# Reading a nanobody interface, side chain by side chain

Our target is a bacterial HPt domain-containing protein: MSLEKIIVNIDPDLEELIPGFLENRIKDIEILKNAAGQGDLAALKSVGHSLKGVGGGYGFAKITELGAGIEASAIINDMERINQLISDLTDYLQSIEVKYQ

Our starting binder is a nanobody: QVQLQESGGGLVQAGGSLRLSCTTSGFTDILAVVSWFRQAPGEEREFVGAIDVRSGRTYYADSVKGRFTISRDNAKNTFYLQMNSLKTEDTAVYYCAASSVQYSRLDNPKHYPYWGQGTQVTVSS

Predicted structure:
Amino acid sequence: MSLEKIIVNIDPDLEELIPGFLENRIKDIEILKNAAGQGDLAALKSVGHSLKGVGGGYGFAKITELGAGIEASAIINDMERINQLISDLTDYLQSIEVKYQ
Amino acid sequence: QVQLQESGGGLVQAGGSLRLSCTTSGFTDILAVVSWFRQAPGEEREFVGAIDVRSGRTYYADSVKGRFTISRDNAKNTFYLQMNSLKTEDTAVYYCAASSVQYSRLDNPKHYPYWGQGTQVTVSS
């Protein structure tokens, strides 16, 4: 596991919005982990689709990528891939450092 | 979804030591940073120190460097603030705070969505 931080540069004017936005992504991960544990493919597709739609708004393209992967894997019932992608999303959020500049 | 509970506060003489605990519960495997803040009466909350949960790297305010140490017990989901060589100016309510994301400014309370209720530390002369 890499311990280096991925720097995400954000416009200072958005500082008030970013903590809430990222906290909602943490709630999404909790939902995804519960859905994966229950085999709830519909929930996995829905949350994956939502992540795909929101990830690019503040420069978090990796969230879009991982959301698309989760949605696609849920469509084909690839639970091993879904669990890996949920782990990758969790790791991504733990590896970023948000900098306002 | 993440709860924090501080414990270990109390009355201690100047020069003494005290260890605070911050027990985390709920959806804790997503935490990136755990920090300690303190607040004396009539003052704003002051950053004390932080630990990067993944790397274990620690950071300290200049006022406590060399006297305070942050550590973690993974088995208990607990973070510690070891306070040595305590001074009367260390008297405050101590809070643990946590975030699932690291921000470059570790000392900004707005970057921590999760807070404990605080524990009083009183250092007598």

The site has two parts. Target helices present the acidic Glu15, Glu16 and Glu23 alongside a hydrophobic patch around Leu22 and Ile26, while a target strand, Ile96 to Tyr100, offers backbone hydrogen bonds. Numbering is sequential along each chain and follows no antibody scheme. All structures and binding effects here are computed rather than measured, so they may be mistaken.

## The helical face and the strand beside it

We begin with Phe27→Tyr/Asp29→Gly/Pro113→Ser. The binder's Phe27 rests on target Ile26, Ile29, Glu30 and Lys33, Asp29 pairs with target Lys33, and Pro113 lies against target Glu23. So altered, the binder is predicted to bind far less readily. No reliable pose emerges, and we cannot apportion the blame.

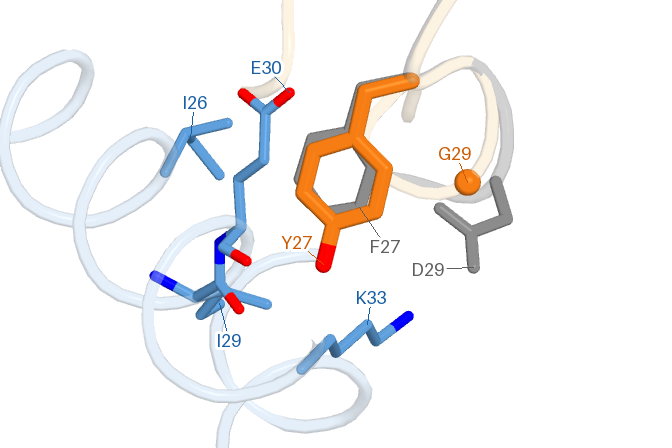
Phe27→Tyr/Asp29→Gly overlaid on the earlier pose, with old side chains gray, new ones orange, and target Ile26, Ile29, Glu30 and Lys33 blue. These views use one predicted model apiece and draw its polar contacts as dashes; the text follows the consensus of the predictions, so the two can differ.

Tyr103→Leu replaces a CDR3 ring nestled against target Pro19, Val98 and Tyr100. Set against the running best, still our starting design, this mutant is a far weaker predicted binder. It has no dependable placement, perhaps because leucine cannot span helix and strand as the ring does.

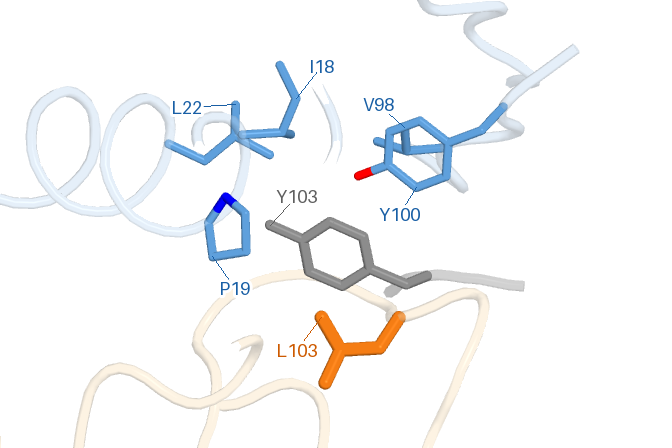
Tyr103→Leu among target Pro19, Val98 and Tyr100.

Asn108→Arg changes a CDR3 residue that hydrogen-bonds to target Glu15. The replacement improves predicted binding, and we carry it forward. Arginine itself only grazes Glu15, but the binder's Lys110 gains a salt bridge to it. Extra positive charge plausibly suits this acidic corner.

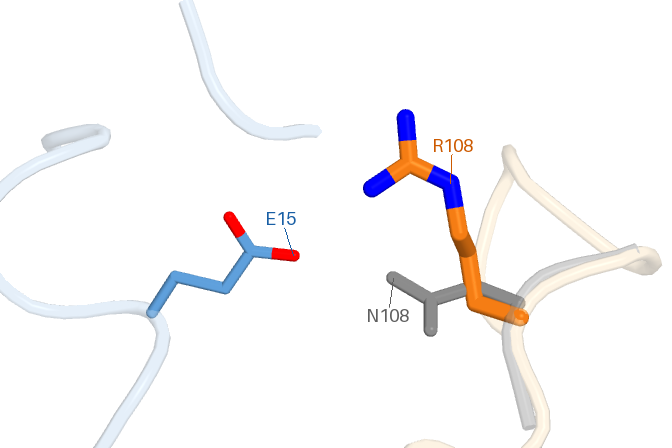
Asn108→Arg beside target Glu15.

## The rim and the strand edge

Ala32→Gln lengthens a CDR1 residue that just brushes target Gln94. The binder is expected to bind about as before, so we keep alanine. Glutamine leans on Gln94 and hydrogen-bonds to target Lys5, but losses elsewhere, including binder Asp52's salt bridge to that lysine, may cancel the gain.

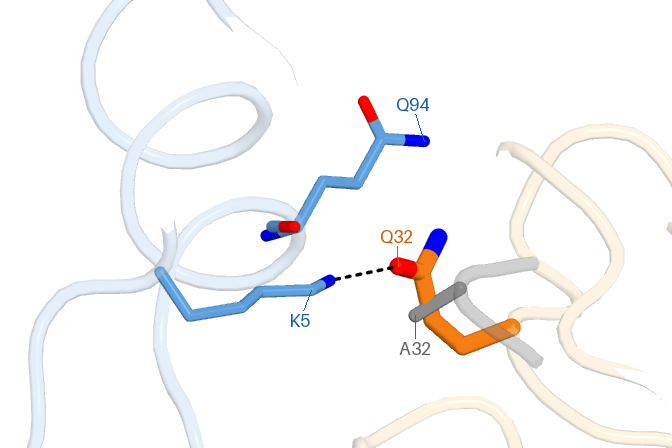
Ala32→Gln near target Lys5 and Gln94.

Now consider Phe27→Lys/Asp52→Tyr/Pro113→Arg. On the target, the phenylalanine covers Ile26, Glu30 and Lys33, the aspartate pairs with Lys5, and the proline meets Glu23. This mutant is computed to be a weaker binder. Its Lys27 bridges to target Glu30, but the ring's packing and the Lys5 pairing vanish, and the new arginine approaches the target's own Lys27. Any of these could contribute.

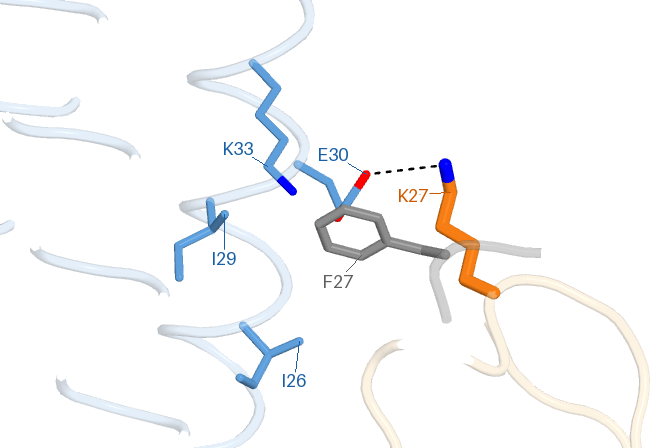
Phe27→Lys facing target Ile26, Ile29, Glu30 and Lys33.

Ser104→Trp takes us to the target strand, where the serine hydrogen-bonds to Glu97, touches Lys99 and pairs backbones with Val98. The replacement severely impairs modelled binding. The backbone pairing survives, but binder positions 102 and 104 both lose their hydrogen bonds to Glu97, suggesting that a small hydroxyl fits better than bulk.

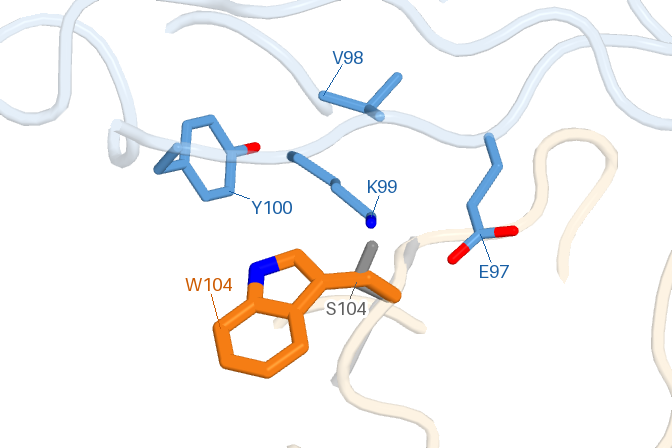
Ser104→Trp along target Glu97, Val98, Lys99 and Tyr100.

## Around target Ile26 and Gln94

Ile30→Met alters a CDR1 residue that contacts target Ile26. The binder is now predicted to bind more readily, and becomes the running best. Methionine keeps Ile26 and reaches target Ile29, Thr90 and Gln94. Its longer, flexible chain seems to fill the space between helices well enough to outweigh polar contacts lost elsewhere.

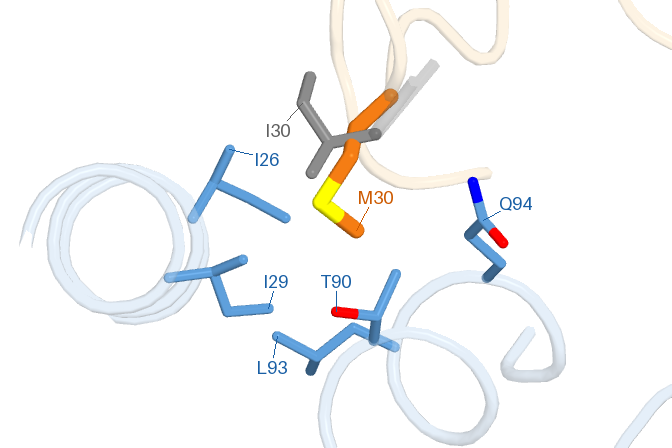
Ile30→Met amid target Ile26, Ile29, Thr90 and Gln94.

Arg54→Lys changes a CDR2 residue lying on target Leu3, close to the like charge of target Lys5. The mutant is a roughly equivalent predicted binder, and arginine stays. The new lysine finds no lasting partner, so the Leu3 contact probably matters little.

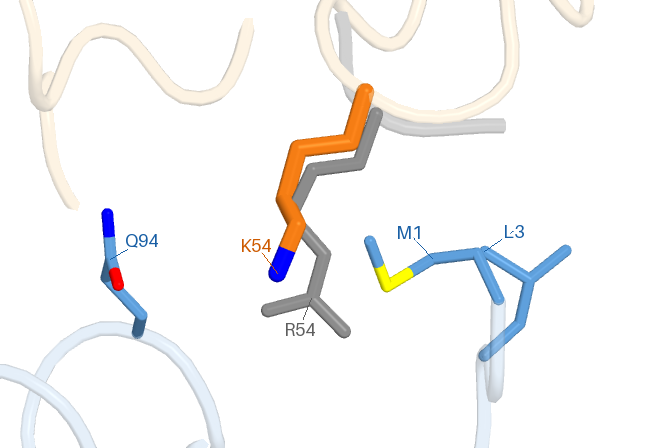
Arg54→Lys near target Met1, Leu3 and Gln94.

Met30→Asn puts a short amide where methionine meets target Ile26, Ile29, Thr90 and Gln94. It sharply impairs computed binding. The pose becomes uncertain, likely because a short polar group suits this largely greasy surface poorly.

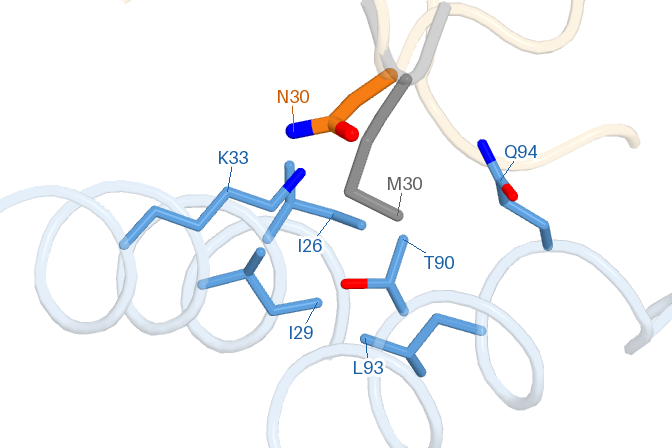
Met30→Asn overlaid on the earlier pose, by target Ile26, Ile29, Thr90 and Gln94.

Met30→Leu/Ser100→His/Pro113→Ala changes that same methionine, a serine touching target Ile26, and the proline on target Glu23. The binder is expected to bind much as before, and the running best stands. Leucine retains only target Thr90 and Gln94, histidine adds hydrogen bonds to Glu23, and alanine still touches it. Gains and losses may balance.

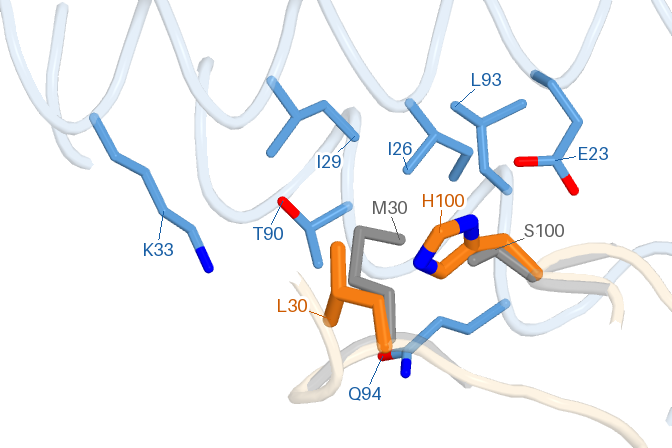
Met30→Leu/Ser100→His with target Glu23, Ile26, Thr90 and Gln94.

## The acidic corner and the strand

Arg108→Asn reverts a residue that by now forms a salt bridge with target Glu15. Against the running best, this is a far weaker predicted binder. Asparagine holds no stable contact, the pose shifts, and binder Lys110 leaves Glu15. We can infer that arginine helps anchor this end of CDR3.

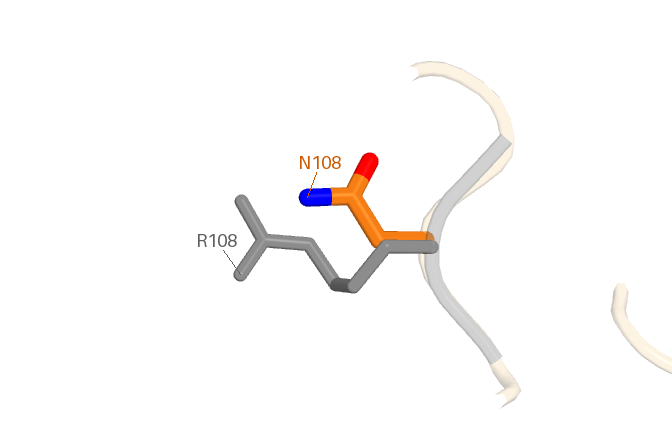
Arg108→Asn, with the previous binder overlaid on the new pose.

In Arg57→Trp/Ser104→Lys/Pro113→Asn, the arginine has no consistent partner, the serine bonds to target Glu97 and Val98, and the proline meets target Glu23. Together, the replacements greatly impair predicted binding. No trustworthy pose remains. Losing the serine is a plausible cause, though this mutant doesn't isolate it.

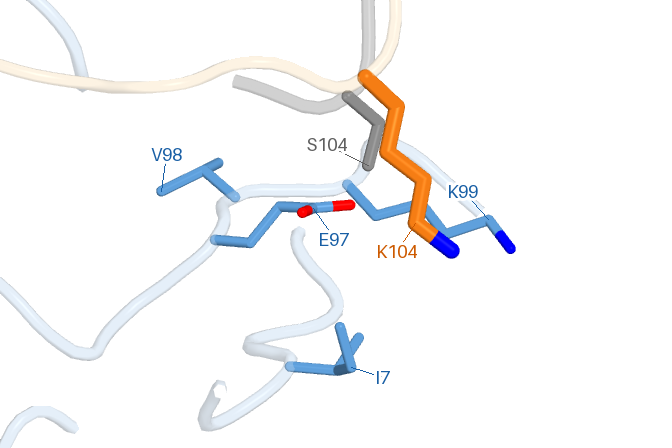
Ser104→Lys overlaid on the earlier pose, near target Ile7, Glu97, Val98 and Lys99.

Ser104→Val changes that serine alone, removing the hydroxyl beside target Glu97. The binder is now modelled as binding far less readily. Valine keeps the strand packing and backbone pairing but loses the Glu97 hydrogen bond, and some helix contacts loosen. As with tryptophan, the missing hydroxyl looks important.

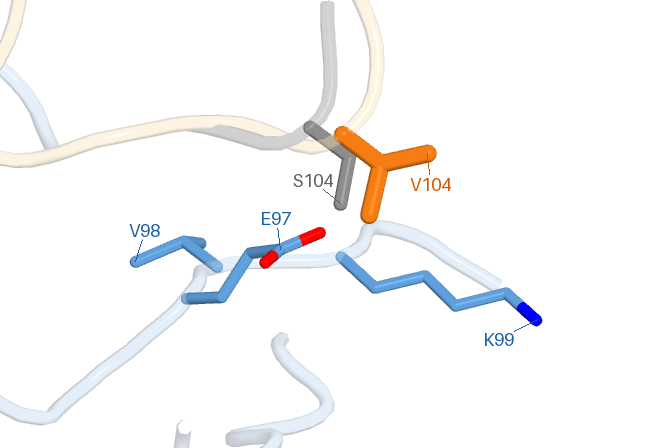
Ser104→Val against target Glu97, Val98 and Lys99.

Tyr103→Met returns us to the ring on target Pro19, Val98 and Tyr100. This mutant is a weaker predicted binder than the running best. Methionine touches the same residues, but binder Ser104 loses its hydrogen bond to target Glu97. A rigid ring may hold this stretch in register.

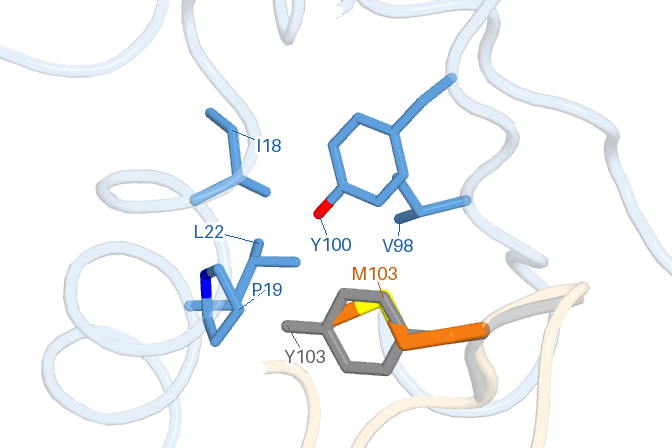
Tyr103→Met among target Pro19, Val98 and Tyr100.

## The CDR1 edge and the surroundings of target Glu97

Phe27→Val shrinks a side chain now resting on target Ile26 and Glu30. It has little effect on computed binding, and we retain phenylalanine. Valine touches only Glu30, so the ring appears dispensable here.

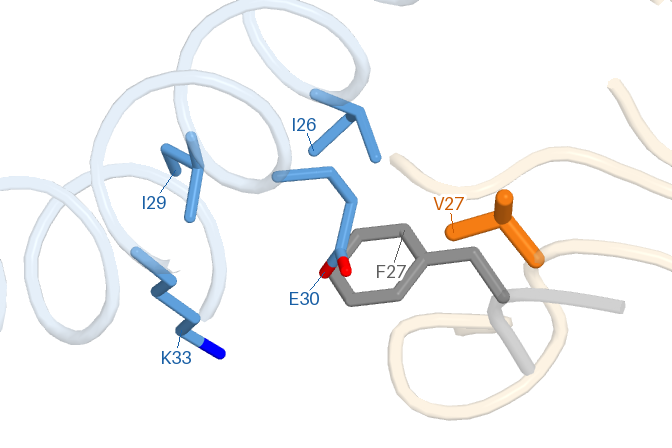
Phe27→Val facing target Ile26, Ile29, Glu30 and Lys33.

Next comes Asp29→Tyr/Gln102→Lys/Lys110→Leu. On the target, the aspartate skims Lys33 and Gln94, the glutamine lies on Glu97 and pairs backbones with Val98, and the lysine touches Glu15 and bridges to Glu16. The binder is predicted to bind more readily, and all three replacements go forward. Tyr29 meets target Thr90, Lys102 adds a salt bridge to target Glu97, and Leu110 still contacts target Glu15 and Glu16 without the charge pairing. The new bridge is an attractive explanation, but the credit may be shared.

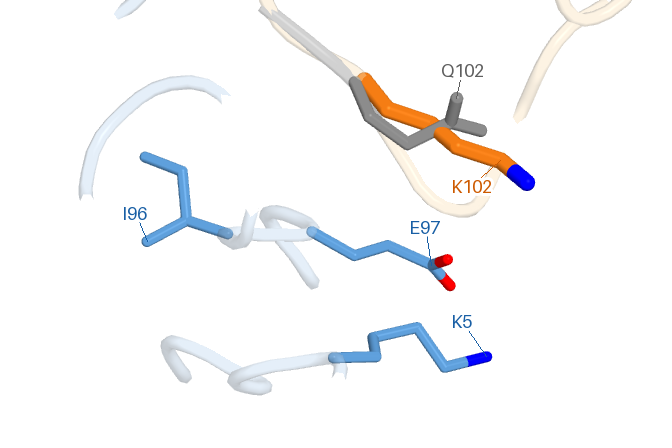
Gln102→Lys near target Lys5, Ile96 and Glu97.

Met30→Leu/Lys102→Arg/Tyr103→Phe changes the methionine on target Ile26, Thr90 and Gln94, the lysine paired with target Glu97, and the ring beside target Pro19. This mutant is a weaker modelled binder. Leucine still sits between the helices and phenylalanine keeps the ring's contacts, while arginine loses the salt bridge and approaches target Lys5. Repulsion may contribute, though we cannot separate the effects.

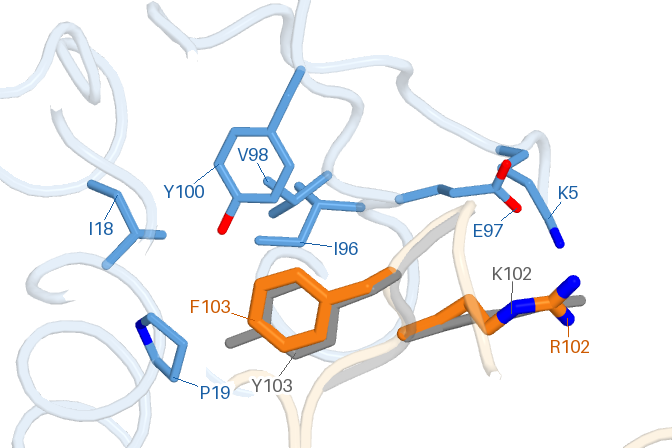
Lys102→Arg/Tyr103→Phe with target Lys5, Pro19, Glu97, Val98 and Tyr100.

Lys102→Glu reverses the charge paired with target Glu97. The replacement strongly impairs predicted binding. The binder finds no convincing pose, consistent with two carboxylates repelling each other beside the backbone pairing.

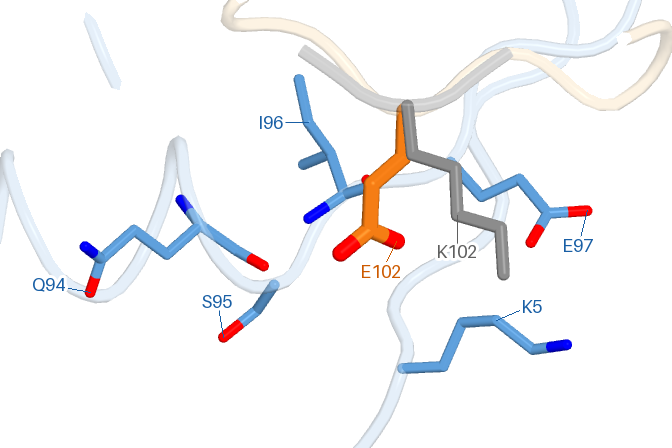
Lys102→Glu overlaid on the earlier pose, near target Lys5, Ile96 and Glu97.

In Arg54→Tyr/Val101→Asn/Ser104→Gly, the arginine bonds to the backbone of target Gln94, the valine sits among target Leu22, Ile26 and Ile96, and the serine bonds to target Glu97 and Val98. With these replacements, the binder is expected to bind far less readily. Its placement is unresolved. Lost hydrophobic packing and lost hydrogen bonds could both be responsible.

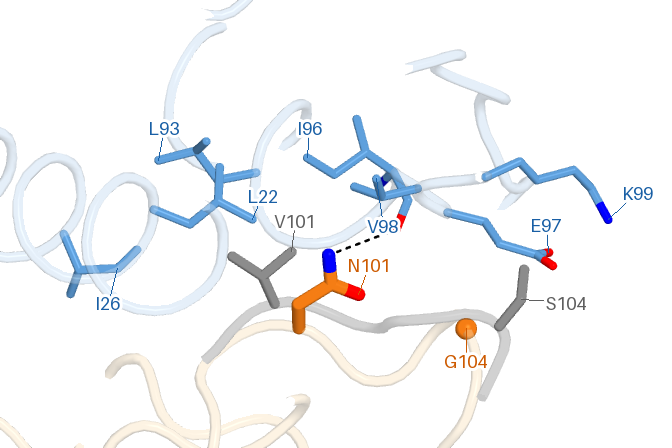
Val101→Asn/Ser104→Gly by target Leu22, Ile26, Ile96, Glu97 and Val98.

## The interface as a whole

The best design overall carries Asp29→Tyr/Ile30→Met/Gln102→Lys/Asn108→Arg/Lys110→Leu. It has a confidently modelled interface and is predicted to bind far better than the start.

Here is its sequence: QVQLQESGGGLVQAGGSLRLSCTTSGFTYMLAVVSWFRQAPGEEREFVGAIDVRSGRTYYADSVKGRFTISRDNAKNTFYLQMNSLKTEDTAVYYCAASSVKYSRLDRPLHYPYWGQGTQVTVSS

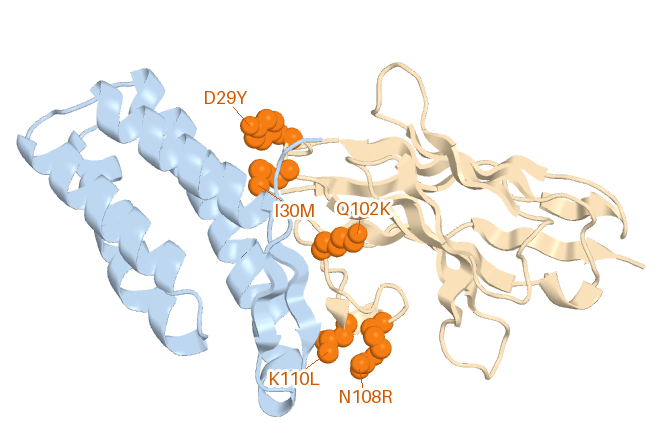
The final complex, with the target pale blue, the binder pale orange, and side chains that differ from the start as orange spheres.

So what does this target want? The predictions favor a CDR3 that pairs backbones with target Val98 and addresses target Glu97 with lysine at binder position 102 and serine at 104. Between them, tyrosine at 103 spans helix and strand. They also favor a long hydrophobic side chain at 30, sharing target Ile26 with the binder's Val101, and arginine at 108, facing target Glu15.

Binder positions 27 and 54 appear more forgiving, accepting valine and lysine respectively. What the predictions discourage is a short polar residue at 30, negative charge at 102, an aliphatic chain at 103, losing the hydroxyl at 104, and giving up the positive charge at 108.